Student: The target is the bacterial transcriptional antiterminator Rof: MVKEADGYQPIDCALHDELLARATLRRPVELSYLDEANEERTVRGRIVDVFARDRAEYLRLEGGLEVRLDKLTRLDGEKVR

The starting minibinder is: SAREKYKEIKEIAEKSKKLRKILEKYPELFIKLLKEIRSKPEIEKEYEEIKQLQREEQLKSPEPSKISSIEFGQMILLKQFPEIAEEILKLQ

A model of the two together, with the target as the first chain:
């Protein structure tokens, strides 16, 4: 399987604002994302931070899970990709 | 210019713990102001430009920002609505 480039592709401003709004409200969200094996995972929790690290942007859930924002596939049941 | 406003907001956010505490008390204000700018194209464009500058700087930086993306977004919006900011500060 050919490895994709590791470069982060910034998500658009609208999605970024949506994540910030959910984090500000501090209510649980359901999100889906592609893991390291490109398999879709679904988790539920409150977003406690949205931040940049290592030339990428992430969210962090309660409990410590970090998801790179360009790997998100769904937010509260709606496709974001 | 959006770059000058970015620098100004960055200074205010670093110095104003009172304003940051107010924004934490009124999380729905951030959401309401985001909706409000959708009907105001020049303000929405300015908000997006300033936010894009912050995101680009954070993506280039090896150090974490002192100010969260949430706080900075709130600060941009509050600067765009100074009458609302003034009213909220009077309530304290």

Tutor: The structures, and every verdict on whether binding rises, falls or holds, are computed rather than measured.

Student: Tighter or looser binding after E24K/M75V?

Tutor: Tighter, by prediction, so this becomes the parent sequence. Neither binder position, in helices 2 and 5, touches the target steadily before or after, and the binder's P27 eases off target T24. The contacts don't explain the gain.

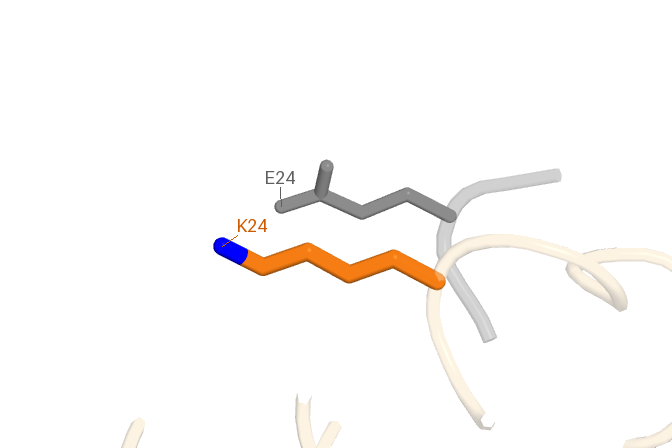
E24K, with the old side chain gray and the new one orange; target residues, blue in the close-ups, are too distant to appear here. In every panel, a dashed line is a polar contact in that particular model; a bond that most other predictions lack is treated as absent in the text.

Student: After I31K/S69A, does binding to the target go down?

Tutor: Yes, it is predicted to drop. In binder helix 3, I31 rests against target A21 and L25. Lysine keeps only L25 and brings its positive charge near target R27, probably a poor match. Position 69 trades target L20 for packing and a backbone hydrogen bond with V50, but the binder shifts and its Y47 loses a hydrogen bond to target D17.

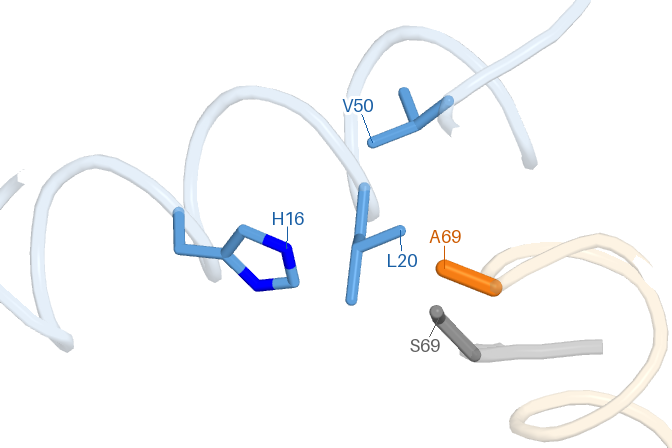
S69A with target H16, L20 and V50.

Student: Would you expect F30L/L59N to loosen the binder's hold?

Tutor: Yes, greatly, and no reliable bound arrangement is predicted. In the parent sequence, F30 touches target L20, while L59, in helix 4, nestles among the target's Y8, R55, A56 and E57. A smaller leucine and a polar asparagine could each weaken this packing.

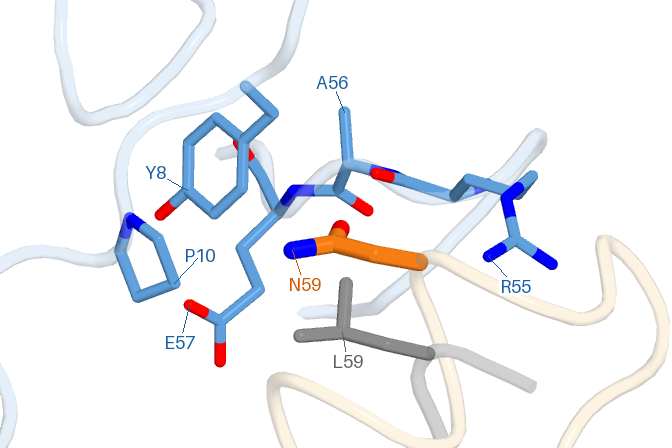
L59N, overlaid on the parent's pose, with target Y8, R55, A56 and E57.

Student: Tighter or looser after E28Y/Y47M?

Tutor: Looser, in the model. Y47, in binder helix 4, lies against target D17 and hydrogen-bonds to it; methionine has no hydroxyl and makes no lasting contact. Nor does tyrosine at 28, where glutamate grazes target L25. The binder shifts, plausibly for want of the D17 bond.

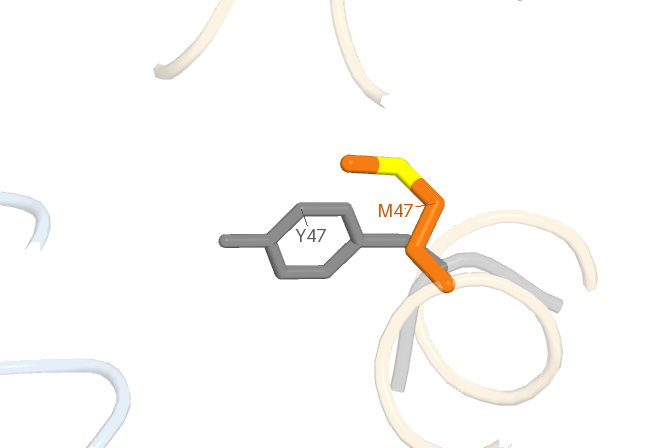
Y47M, with no target residue near enough to draw.

Student: Does binding go down after E28D/R55A?

Tutor: Yes, predicted binding falls steeply, leaving the binder's placement uncertain. The binder's R55, in helix 4, hydrogen-bonds to the backbone of target I11, leans on H16 and forms a salt bridge with E57. Alanine cannot reach that far, which likely matters more than shortening the peripheral E28.

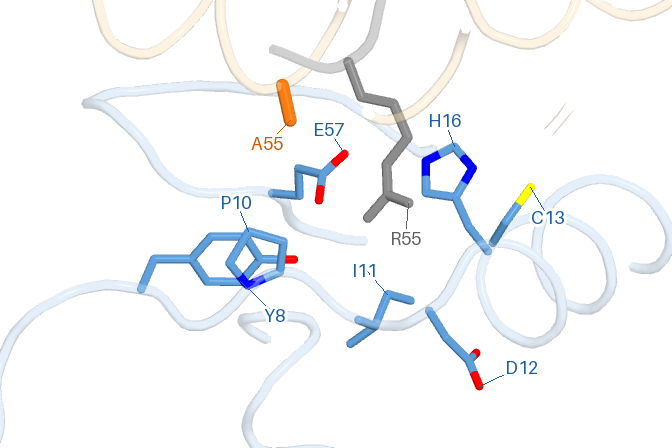
R55A, overlaid on the parent's pose, with target I11, H16 and E57.

Student: Would you expect I31E/K51R to loosen the hold?

Tutor: Yes, the modelled hold is far weaker. K51, in binder helix 4, fits against target C13, H16 and D17, hydrogen-bonding to H16 and pairing with D17's charge. Arginine keeps the H16 bond but lies against L20, without the salt bridge. E31 gives up target A21 and pairs with R26 as the binder shifts. Either substitution could be responsible.

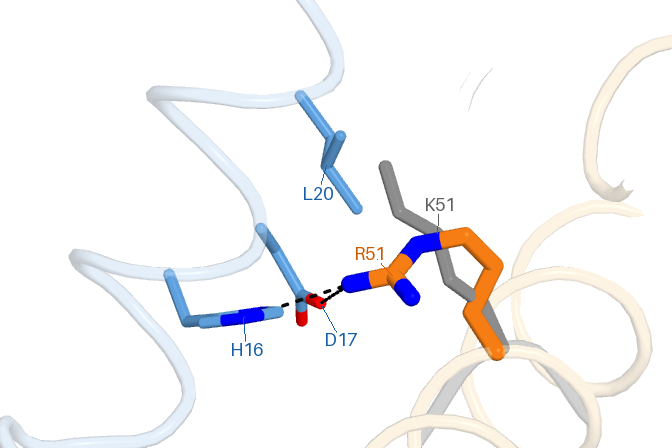
K51R with target H16, D17 and L20.

Student: Tighter or looser with R55E/K60R?

Tutor: Much looser, by prediction, with no dependable docking. Glutamate puts a negative charge where the binder's arginine pairs with target E57, probably turning attraction into repulsion. The binder's K60 only brushes the target's own R55, so it seems the lesser factor.

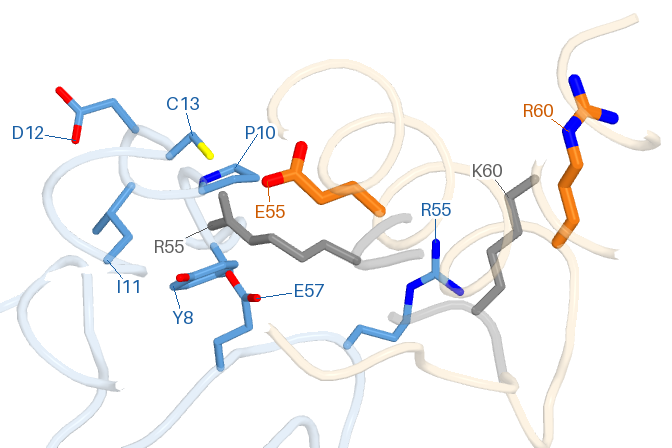
R55E/K60R, overlaid on the parent's pose, with target I11, R55 and E57.

Student: After I31V/R38Q, does binding go down?

Tutor: No, predicted binding stays about level, and the parent sequence is kept. Valine covers target A21 and L25 as isoleucine does, suggesting that a smaller nonpolar side chain suffices. Binder position 38 has no stable contact with either residue in place.

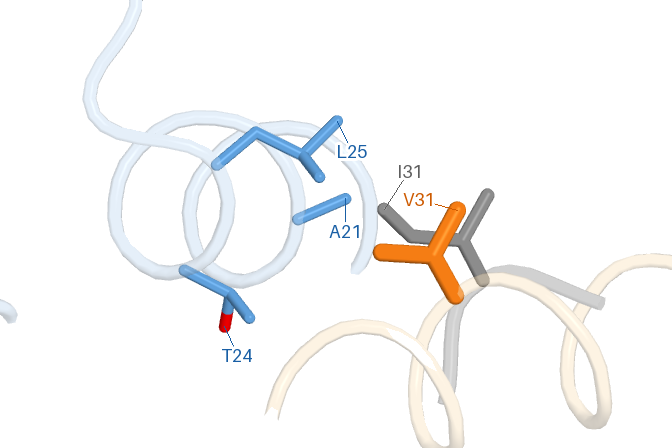
I31V with target A21, T24 and L25.

Student: Would you expect P27L/E48W to loosen the hold?

Tutor: Yes, the computed hold loosens a great deal. Yet L27 settles onto target T24, and W48, in helix 4, extends from target C13 to A14 and D17. Meanwhile the binder's F30 stops packing against target L20, and its Y47 against D17. The bulky tryptophan may disturb its neighbour, though the contacts don't account well for so large a loss.

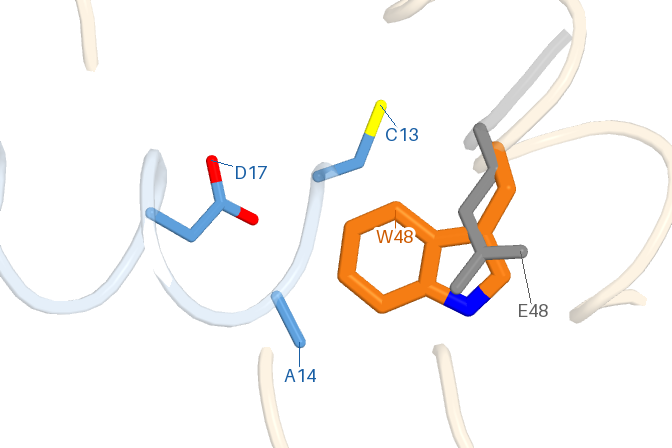
E48W with target C13, A14 and D17.

Student: Tighter or looser after P27L/K51H?

Tutor: Far looser, in the prediction. Histidine, shorter than lysine and mostly uncharged, touches target L20 and loses the links to C13, H16 and D17. The binder moves, with L27 now against target R26. The missing salt bridge is a plausible cause, but P27L appears in the previous step too and may share the blame.

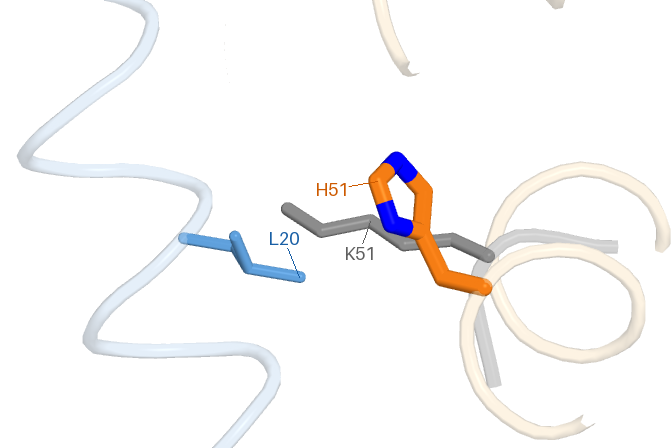
K51H with target L20.

Student: Does binding fall after R55H/L59D?

Tutor: Yes, it is predicted to fall sharply, and no convincing complex emerges. Histidine probably cannot span target I11 and E57 as arginine does, and aspartate puts a negative charge beside that same E57 in place of leucine's nonpolar packing.

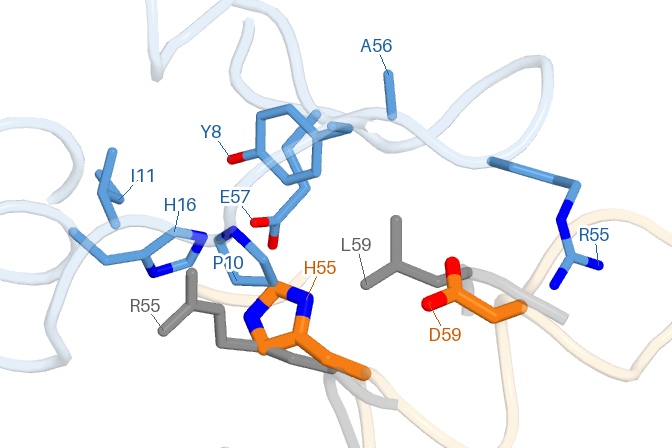
R55H/L59D, overlaid on the parent's pose, with target Y8, I11, H16 and E57.

Student: Would you expect Y47K/R55V to weaken the hold?

Tutor: Yes, severely; the model cannot place the binder with any certainty. Lysine might in principle pair with target D17, but it removes the tyrosine that bonds there. Valine, meanwhile, has no polar group to offer target I11 or E57.

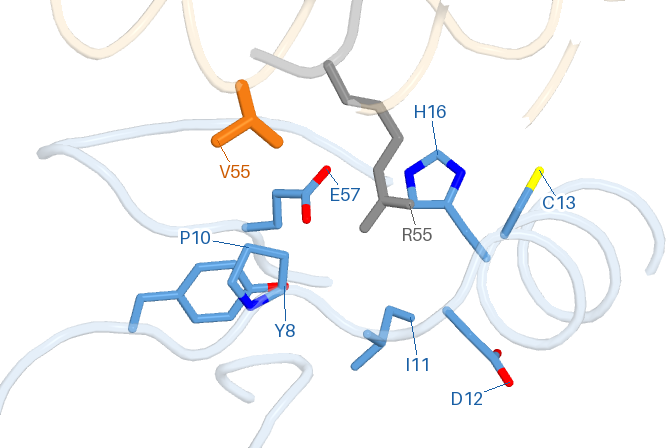
R55V, overlaid on the parent's pose, with target I11, H16 and E57.

Student: Tighter or looser following L29D/F30I?

Tutor: Much looser, as modelled. Binder position 29 has no steady contact either way, while I30 leaves target L20 and merely skims T24. The binder shifts, parting its I31 from target A21 and breaking Y47's bond to D17. Losing the ring and charging a nonpolar position may both unsettle helix 3.

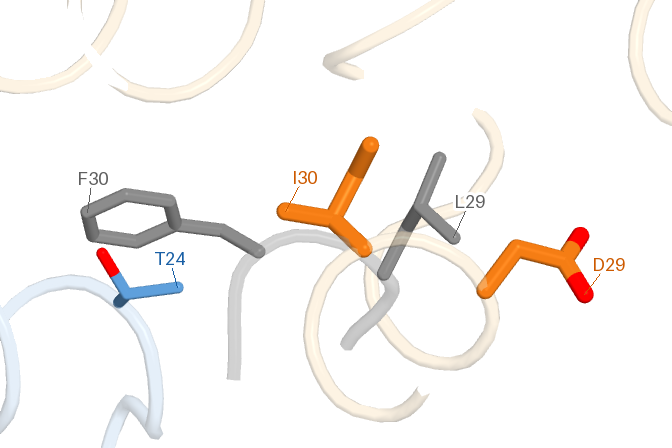
L29D/F30I with target T24.

Student: After E48M/R55I, does binding go down?

Tutor: Yes, the predicted drop is large. Methionine preserves the contact with target C13, and isoleucine still touches H16. But the hydrogen bond to target I11 and the salt bridge to E57 vanish, as does binder L59's contact with E57. This suggests that packing alone cannot replace arginine's charged tip.

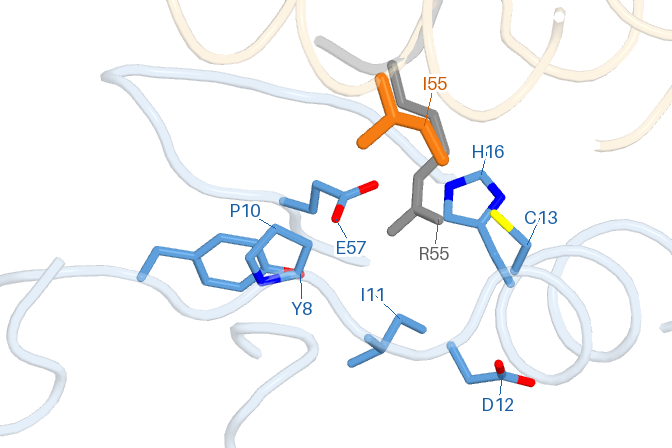
R55I with target I11, H16 and E57.

Student: Would you expect E28D/L59P to loosen the hold?

Tutor: Yes, by a wide margin, with no trustworthy binding mode predicted. Proline removes the leucine that sits among target Y8, R55, A56 and E57, and may distort helix 4. E28D alters only a glancing contact with target L25, although its effect is not isolated.

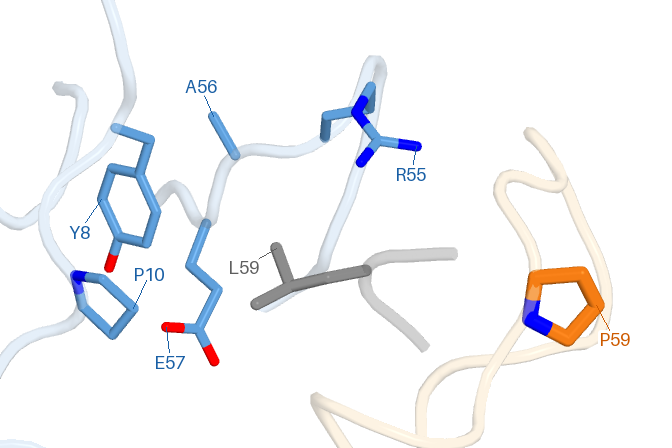
L59P, overlaid on the parent's pose, with target Y8, R55, A56 and E57.

Student: Tighter or looser after F30L/I70A?

Tutor: Far looser, by computation, and the docking is unresolved. The binder's F30 and I70 converge on target L20 from helices 3 and 5. Shrinking both probably leaves that hydrophobic side chain poorly covered.

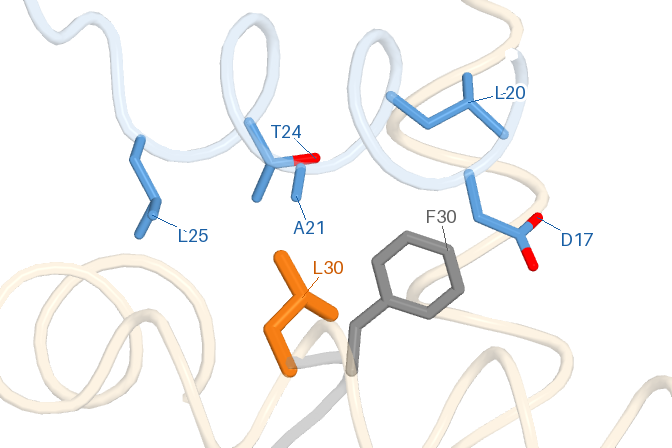
F30L with target L20, A21 and T24.

Student: Does binding go down with S69D/G73F?

Tutor: No, it is predicted to rise, and both substitutions join the parent sequence. Glycine 73, in binder helix 5, has no lasting contact, whereas phenylalanine lies across target D17, L20 and A21. Position 69 moves from target L20 to V50, the binder's F30 switches from L20 to T24, and its I70 gains A23. Covering the target helix with a ring is a likely benefit, though D69 may contribute.

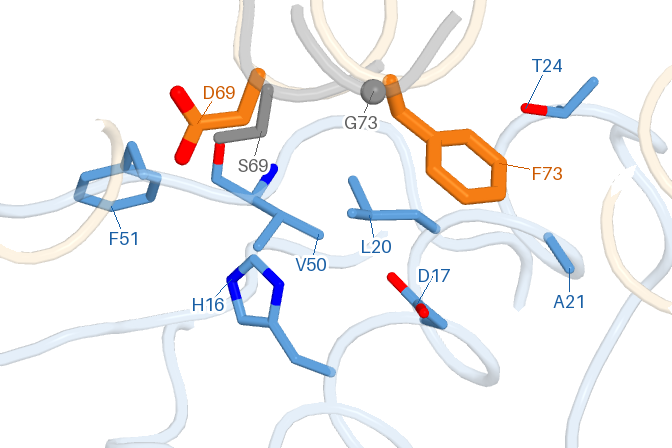
S69D/G73F with target D17, L20, A21 and V50.

Student: Would you expect Q74R/E87K to loosen the hold?

Tutor: No, the predicted hold tightens, and this pair is carried forward too. In helix 5, Q74's hydrogen bond to target T24 gives way to a faint touch from arginine, while position 87, in helix 6, makes no steady contact. Both substitutions make the binder more positive, which might suit the acidic residues at this site, but the contacts offer no explanation.

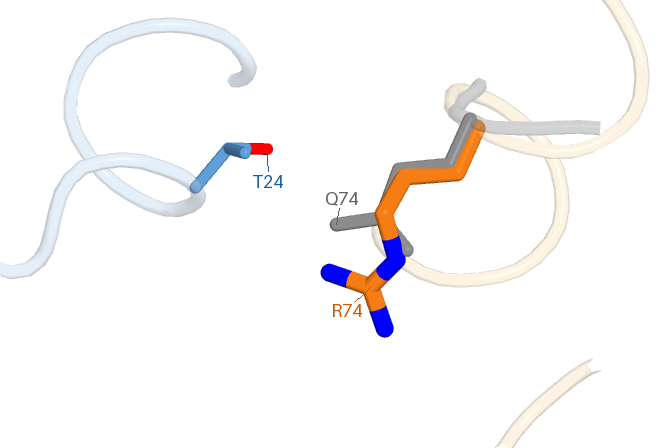
Q74R with target T24.

Student: Tighter or looser after K51Q/F73V?

Tutor: Much looser, in the model. Neutral glutamine loses the salt bridge to target D17 and the hydrogen bond to H16. Valine only grazes target L20, where phenylalanine spans D17, L20 and A21. The binder's D69 and I70 also let go of target V50 and A23. Both substitutions plausibly hurt.

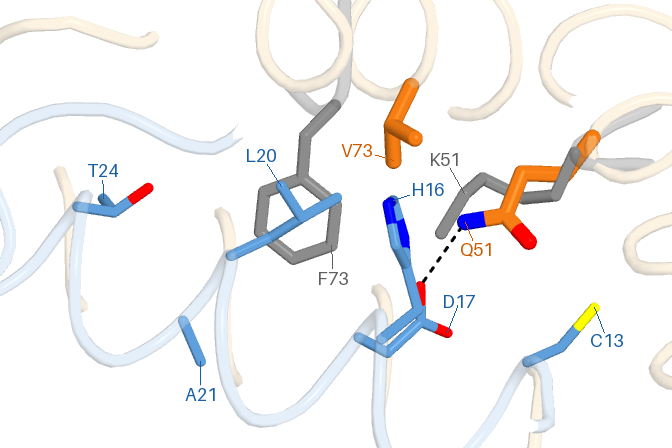
K51Q/F73V with target H16, D17, L20 and A21.

Student: Which design comes out best overall?

Tutor: The one carrying E24K/S69D/G73F/Q74R/M75V/E87K, which has a confidently modelled interface and is predicted to bind far better than the start: SAREKYKEIKEIAEKSKKLRKILKKYPELFIKLLKEIRSKPEIEKEYEEIKQLQREEQLKSPEPSKISDIEFFRVILLKQFPEIAEKILKLQ

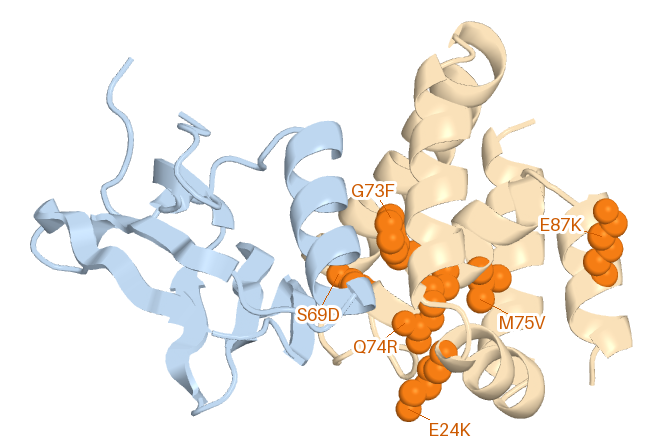
The final complex, with the target pale blue, the binder pale orange and the side chains that differ from the start as orange spheres.

Student: What does this target want from a binder?

Tutor: The predictions favor polar anchors beside a well-covered hydrophobic patch, though substitutions come in pairs, so individual roles are inferred. On binder helix 4, they favor arginine at 55 for target I11 and E57, lysine at 51 for H16 and D17, tyrosine at 47 for D17, and leucine at 59 against Y8 and its neighbours. In the final model, the binder's R38 also pairs with target D17.

Along the target helix bearing L20, A21 and L25, they favor nonpolar binder side chains: phenylalanine at 73, isoleucine at 70, and isoleucine or valine at 31. The binder's F30 also seems worth keeping, since every variant replacing it fares much worse, although it is not among the final contacts.

They argue against replacing the binder's R55 or K51, even with similar residues, against charge at 31, against polar residues or proline at 59, and against shrinking the side chains around target L20.